The binding site on the thiol:disulfide interchange protein DsbD from Acidobacteriota poses a mixed chemical problem. A binder has to cover a nonpolar patch of tryptophan, proline and methionine, pair with exposed loop backbone, and accommodate charges of both signs nearby. A 91-residue minibinder was varied against this site, with each mutant made from the running best and compared with it. All structures and binding changes were computed from modelled interfaces, and none was measured.

Target sequence: MTKILATLLLAAAPLMAQVSVKWENNLDAALKRAKAENKPLFVDVWAEWCPPCQMLKQKVFPTPEANQALTAYVPVSLMVEHKDRTPVKGNEGMTDRFKVTAFPTLVILDPNGKEVRRQVGAFRTGADFAAWLGSGK

Starting binder: QGKPFFFARDDEAMEIAQRLVKRLAKEKGLSLRNLEEARILVQIALDELRKEAGTDKGRRVLRALEDQQRFLDMNGQEEIEIFYNYIESVQ

Predicted starting complex, target first:
């Protein structure tokens, strides 16, 4: 009579490639990259003082879900105001260009820089952000 | 629950709202680093301002306070430092 030892099967966790997208912080550079790669842009127009903006930066964009979804885009971080609300040098015209009335303003541009979609406001999770990115394709 | 949230860009109204909440924290002895106490402070500020005659500035300050309230309602104690830093960004 053979006794079967309960073998603890440690499933080898798949070696998952961590995806971490490269963010541009200059719109012109991002547009050149988008054209070269034939990809749309994801543009985050934000302010350093802005709590929803900080929540996106700290809790949403670092997630695996967000990084995986952003691989289809050239992501661009456009900080337009410092904590003291002074303009960020080099981005002085971006609030006017994107008609920003609230932060964050999230914009999808096609590879030629034409706006195709926007969303005013942050998402709380990487999953919700990724779903939003996917819905507009 | 997946609803996006934002802060309206209105420097004058936001600064008034920030200063009001900061002042109330001192007066009431409540901490802006505690979620429930911060929510109480913002509610007190809303209640005070709703007593004001309906002016354009008053409505804009109410909107700025409502943005603060929404942030605190949609986030937890883990995010309170973000809110604290926002209130402290004004002198």
């Amino acid at each position: 009579m053979t006794k079967i030892l309960a073998t603890l099967l440690l499933a080898a966790a798949p070696l998952m490639a961590q995806v971490s997208v490269k963010w541009e912080n200059n719109l012109d550079a991002a547009l050149k990259r988008a054209k070269a790669e034939n990809k749309p842009l994801f543009v985050d127009v934000w302010a350093e003082w802005c709590p929803p903006c900080q929540m996106l930066k700290q809790k949403v964009f670092p997630t695996p879900e967000a990084n995986q979804a952003l691989t289809a885009y050239v992501p661009v971080s456009l900080m337009v105001e410092h904590k003291d609300r002074t303009p960020v040098k080099g981005n002085e015209g971006m609030t006017d260009r994107f008609k920003v009335t609230a932060f964050p303003t999230l914009v999808i541009l096609d590879p030629n820089g034409k706006e195709v979609r926007r969303q005013v406001g942050a998402f709380r999770t990487g999953a919700d952000f990724a779903a939003w990115l996917g819905s507009g394709k | 629950q997946g609803k996006p949230f934002f802060f309206a860009r209105d420097d004058e109204a936001m600064e008034i709202a920030q200063r009001l909440v900061k002042r109330l924290a001192k007066e009431k002895g409540l901490s802006l680093r505690n979620l429930e106490e911060a929510r109480i402070l913002v509610q007190i500020a809303l209640d005070e301002l709703r007593k004001e005659a309906g002016t354009d500035k008053g409505r804009r300050v109410l909107r700025a306070l409502e943005d603060q309230q929404r942030f605190l309602d949609m986030n937890g104690q883990e995010e309170i430092e973000i809110f604290y830093n926002y209130i402290e960004s004004v002198q």

## Mutant 1: positions 6, 7 and 8

The predicted effect of alanine in place of Phe6, tyrosine in place of Phe7 and isoleucine in place of Ala8 was strongly detrimental. Ala6 kept target Val120 but lost Ala102 and Gly121, while Ile8 only grazed the target. Tyr7 retained the packing on target Trp49, Pro51 and Pro52. Its hydroxyl may have suited that nonpolar patch poorly, but no edit was isolated.

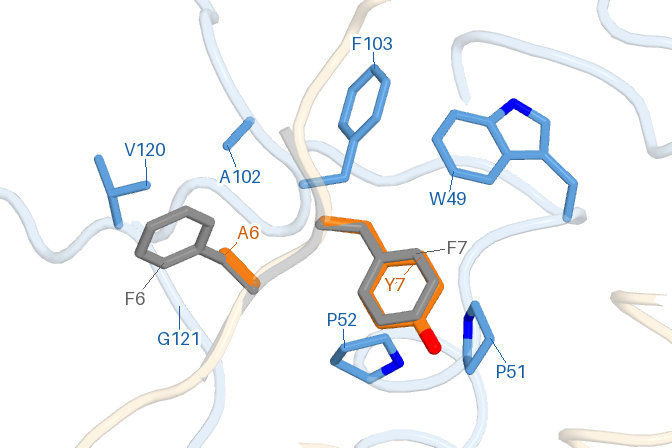
Tyrosine in place of Phe7 and alanine in place of Phe6 near target Trp49, Pro51 and Val120, with old side chains gray, new ones orange and target residues blue. Here and below, any dashes link polar atoms that lie close in one sampled model; the text follows the consensus of the predictions, so the two can differ.

## Mutant 2: positions 75 and 78

With isoleucine in place of Asn75 and glutamine in place of Glu78, predicted affinity rose. Asn75, in a binder loop, had scarcely reached target Met55, whereas isoleucine packed against it, plausibly a better match for a nonpolar side chain. Position 78 stayed at the fringe of target Lys59. Both edits were carried forward.

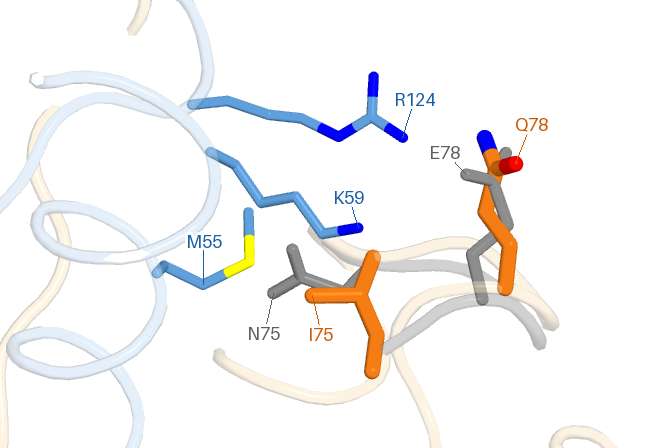
Isoleucine in place of Asn75 and glutamine in place of Glu78, with target Met55, Lys59 and Arg124.

## Mutant 3: positions 76 and 89

Following the introduction of tryptophan in place of both Gly76 and Ser89, modelled binding was reduced. Both positions had been largely idle; Trp76 now lay against target Arg124, and Trp89 against Trp49 and Pro51. Binder Phe5, however, lost target Ala122, Phe123 and Arg124, suggesting that the added bulk disturbed existing packing. Neither edit was kept.

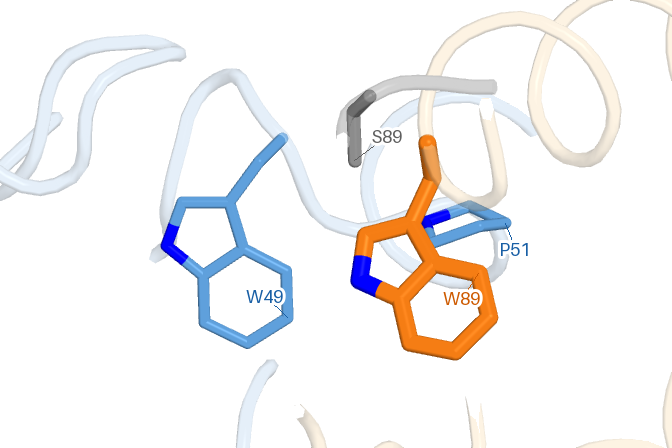
Tryptophan in place of Ser89 near target Trp49 and Pro51, with the old binder laid onto the new pose.

## Mutant 4: positions 2, 74 and 79

The computed change in binding for tyrosine in place of Gly2, glutamate in place of Met74 and aspartate in place of Glu79 was negligible. Tyr2 exchanged a backbone hydrogen bond to target Asp128 for packing on Phe123 and Asp128 and a hydrogen bond to Gln119. Asp79 formed a salt bridge with target Lys59, while position 74 remained peripheral. The running best stood.

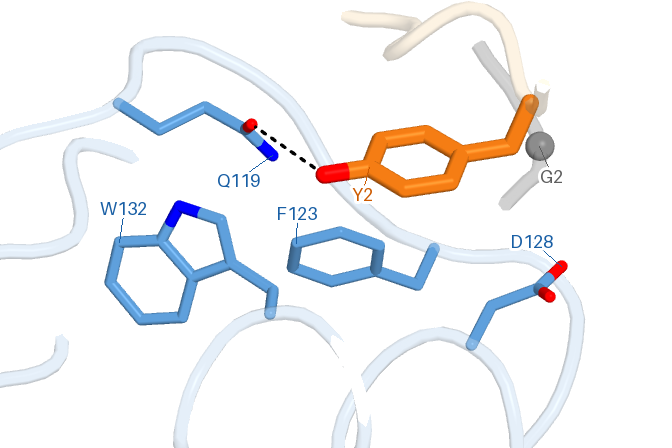
Tyrosine in place of Gly2, with target Gln119, Phe123, Asp128 and Trp132.

## Mutant 5: positions 18, 74 and 82

Arginine in place of Gln18, glutamate in place of Met74 and proline in place of Ile82 had a severely detrimental effect on predicted binding. Arg18 replaced a hydrogen bond to target Arg85 with a like charge beside it. Pro82 lost target Met55 and Gln58 and, lacking a backbone amide hydrogen, may have distorted the binder's fourth helix. A salt bridge from Glu74 to target Arg124 did not compensate.

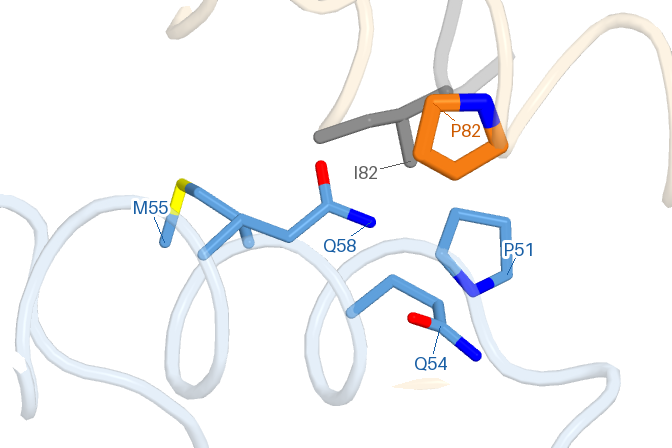
Proline in place of Ile82, with target Pro51, Gln54, Met55 and Gln58.

## Mutant 6: positions 79 and 86

When the binder carried arginine in place of both Glu79 and Tyr86, its expected affinity fell sharply. Glu79 had rested on target Met55 and Lys59, and Tyr86 on Trp49 and Pro51. The mutant could not be placed reliably, leaving its contacts unknown. Lost aromatic packing and repulsion from target Lys59 were both plausible causes.

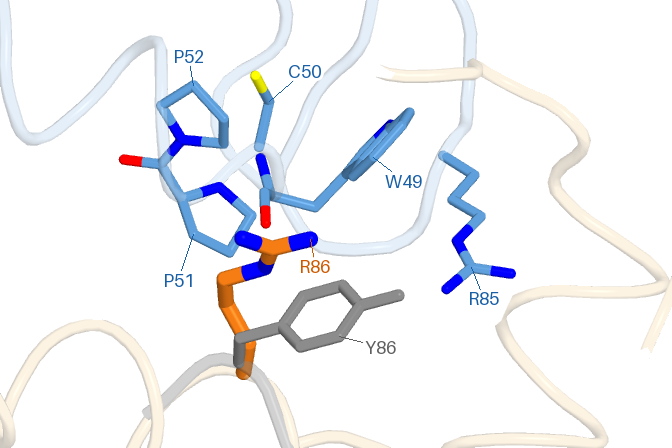
Arginine in place of Tyr86, laid onto the earlier design's pose near target Trp49, Pro51 and Arg85.

## Mutant 7: positions 5, 14 and 79

With glutamate in place of Phe5, glutamine in place of Met14 and phenylalanine in place of Glu79, modelled binding was essentially unaltered. Glu5 shed the ring's broad packing but kept the backbone hydrogen bond to target Ala122, hinting that the ring was dispensable. Gln14 lost target Arg85 and Phe79 lost target Met55. These edits were dropped.

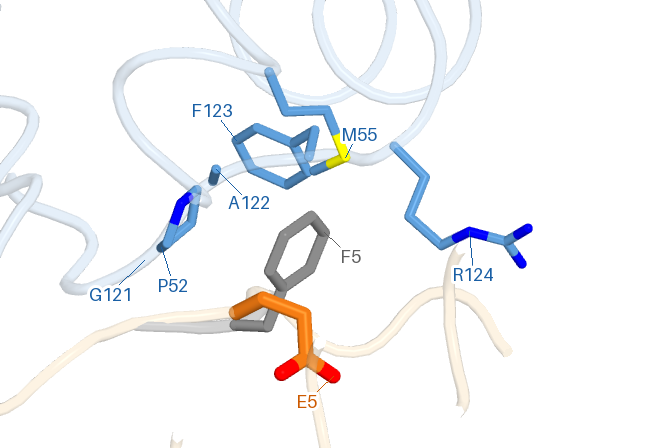
Glutamate in place of Phe5, with target Pro52, Met55, Ala122, Phe123 and Arg124.

## Mutant 8: position 14

For asparagine in place of Met14, the computed change in binding was an increase. Methionine, on the first helix, had packed against target Trp49 and Arg85, which the shorter asparagine hardly reached. Binder Arg9 also lost its salt bridge to target Glu81. The contacts did not explain the gain, but this mutant became the running best.

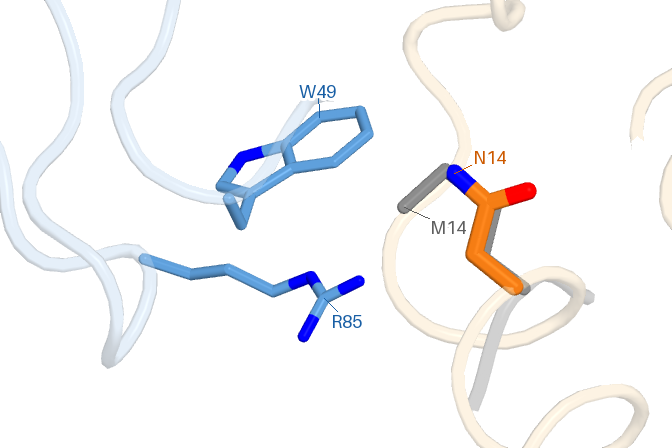
Asparagine in place of Met14, with target Trp49 and Arg85.

## Mutant 9: positions 7 and 9

The predicted effect of tryptophan in place of Phe7 and valine in place of Arg9 was detrimental. Both loop positions kept their backbone-to-backbone hydrogen bonds, and Trp7 covered the same residues as before. Val9 gained target Ala102 but lost Thr95 and Val100, including a hydrogen bond to the latter's backbone. Either its shorter reach or the larger ring could have been responsible.

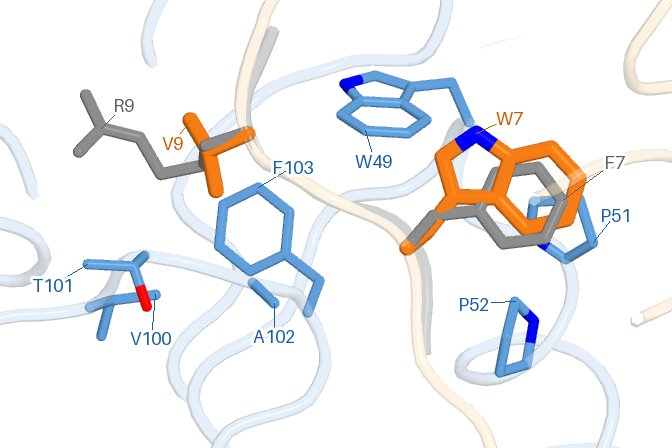
Valine in place of Arg9 and tryptophan in place of Phe7, with target Trp49, Pro51, Val100, Thr101 and Phe103.

## Mutant 10: positions 5 and 74

With isoleucine in place of Phe5 and phenylalanine in place of Met74, expected affinity held steady. Packing at position 5 shrank to target Pro52, while Phe74 settled against target Met55 and Arg124. One ring may have partly stood in for the other. The running best was retained.

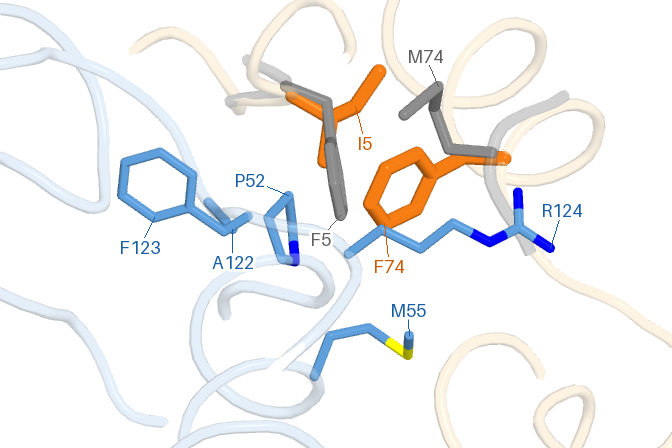
Isoleucine in place of Phe5 and phenylalanine in place of Met74, with target Pro52, Met55 and Arg124.

## Mutant 11: position 78

After lysine was put in place of Gln78, predicted binding was much the same. Glutamine had only brushed target Lys59, and lysine made no lasting contact, consistent with a position outside the working interface. The edit was not kept.

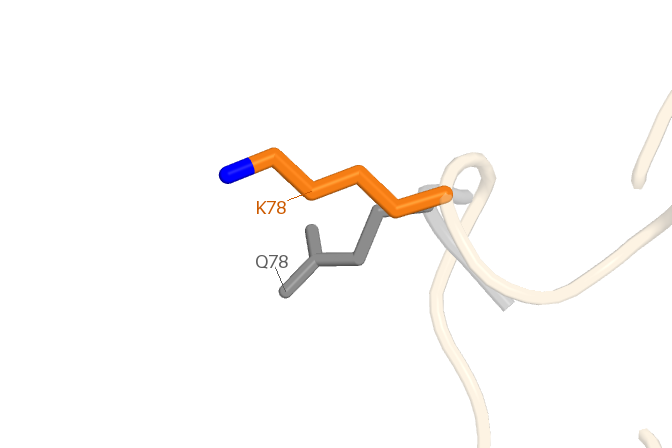
Lysine in place of Gln78, with no target residue close enough to be drawn.

## Mutant 12: positions 4 and 7

Tyrosine in place of Pro4 and leucine in place of Phe7 gave a large decrease in computed binding. Tyr4 added contact with target Phe123. Leu7 kept target Trp49 and the backbone bond to Phe103 but lost Pro51 and Pro52. Aromatic rings stack well on proline, so losing the ring was the likelier cause, although it was not tested alone.

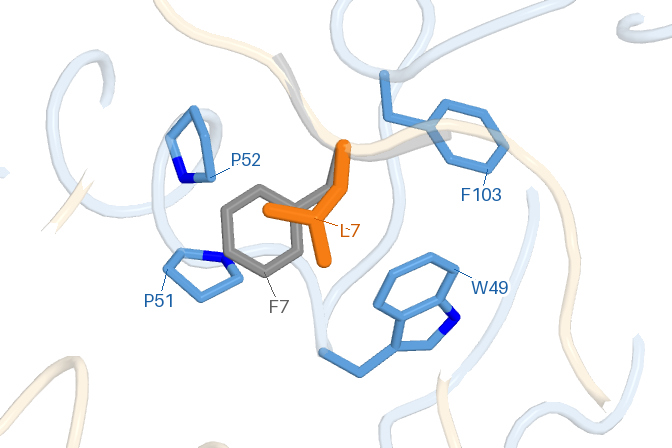
Leucine in place of Phe7, with target Trp49, Pro51, Pro52 and Phe103.

## Mutant 13: positions 5, 6 and 11

The effect of valine in place of Phe5, alanine in place of Phe6 and asparagine in place of Asp11 on predicted binding was favorable. Packing narrowed to target Pro52 for Val5 and target Val120 for Ala6. Asn11 gave up a salt bridge with target Arg85 but removed a negative charge beside target Glu81, possibly relieving repulsion. All three edits were carried forward. The presence of Ala6 here suggested that mutant 1 had suffered mainly from its other edits.

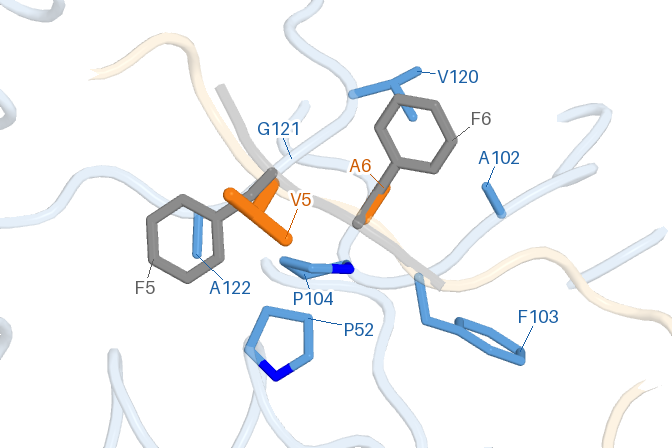
Valine in place of Phe5 and alanine in place of Phe6, with target Pro52, Ala102, Val120 and Ala122.

## Mutant 14: position 74

When the binder carried tryptophan in place of Met74, its modelled affinity stayed level. Methionine had contacted only target Arg124, whereas the indole also spread over Pro52, Met55, Ala122 and Phe123. The contacts did not show why this wider coverage brought no gain, and methionine was retained.

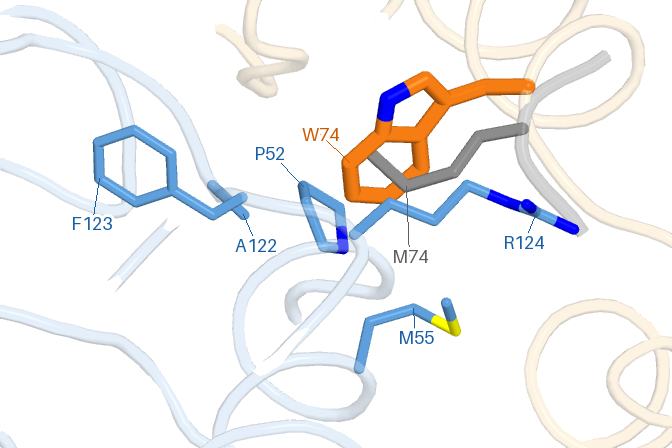
Tryptophan in place of Met74, with target Pro52, Met55, Ala122, Phe123 and Arg124.

## Mutant 15: positions 15, 74 and 79

Lysine in place of Glu15, glutamate in place of Met74 and aspartate in place of Glu79 left predicted binding about unchanged. Position 15 lost its salt bridge to target Arg85, Glu74 withdrew from target Arg124, and Asp79 paired with target Lys59. These changes may have offset one another or mattered little. None was carried forward.

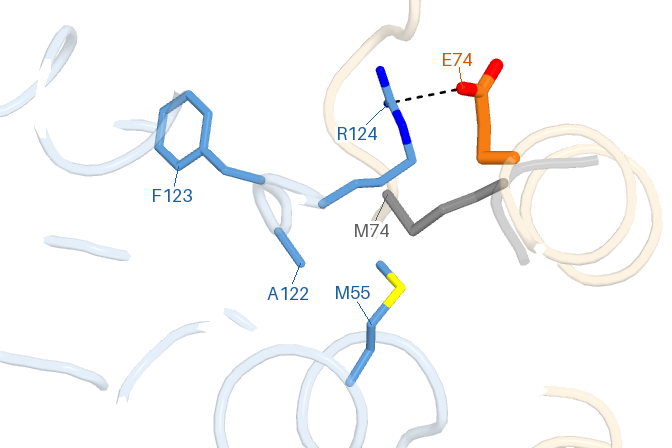
Glutamate in place of Met74, with target Met55, Ala122, Phe123 and Arg124.

## Mutant 16: positions 4, 11 and 82

For valine in place of Pro4, glycine in place of Asn11 and leucine in place of Ile82, the computed change in binding was negligible. Val4 added target Ala122, and Gly11 largely lost target Arg85. Leu82 kept target Gln54 and Met55 but not Pro51 or Gln58, suggesting that a helix-compatible nonpolar residue sufficed there. The running best stood.

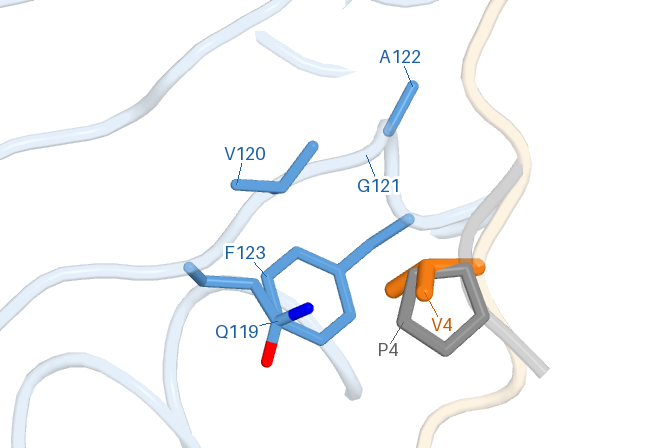
Valine in place of Pro4, with target Gln119, Gly121, Ala122 and Phe123.

## The design and its interface

Mutant 13 was the best overall, with a confidently modelled interface and predicted binding far better than that of the start. It had accumulated Val5, Ala6, Asn11, Asn14, Ile75 and Gln78.

Final binder: QGKPVAFARDNEANEIAQRLVKRLAKEKGLSLRNLEEARILVQIALDELRKEAGTDKGRRVLRALEDQQRFLDMIGQQEIEIFYNYIESVQ

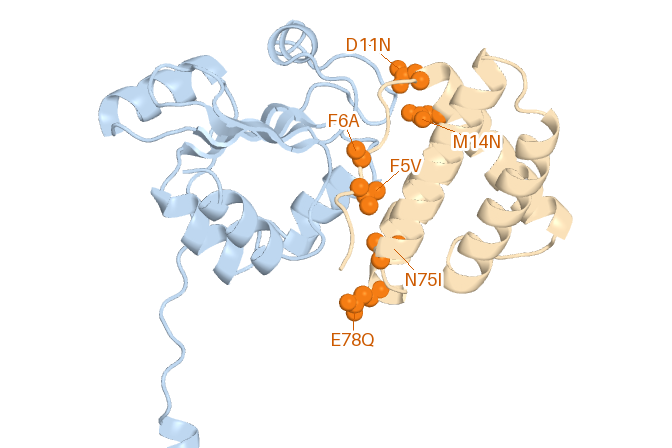
The whole final complex, with the target pale blue, the binder pale orange and side chains that differ from the start as orange spheres.

The predictions favored a binder loop whose positions 5, 7 and 9 paired with the backbone of target Ala122, Phe103 and Thr101, respectively. Small nonpolar side chains sufficed at binder positions 5 and 6. Phenylalanine appeared best at position 7, over target Trp49, Pro51 and Pro52, as did a far-reaching arginine at position 9, although neither was varied alone. Binder Phe71 and Tyr86 supplied further aromatic cover, while aliphatic side chains at positions 75 and 82 met target Met55. On the first helix, the predictions favored neutral asparagine at position 14 and, less certainly, at position 11.

Edits to avoid, each seen only in combination, were replacement of Phe7 or Arg9, proline in the fourth helix, arginine at positions 18, 79 or 86, and tryptophan at positions 76 and 89. Binder positions 74 and 78 tolerated varied chemistry, and extra contact alone did not reliably improve predicted binding.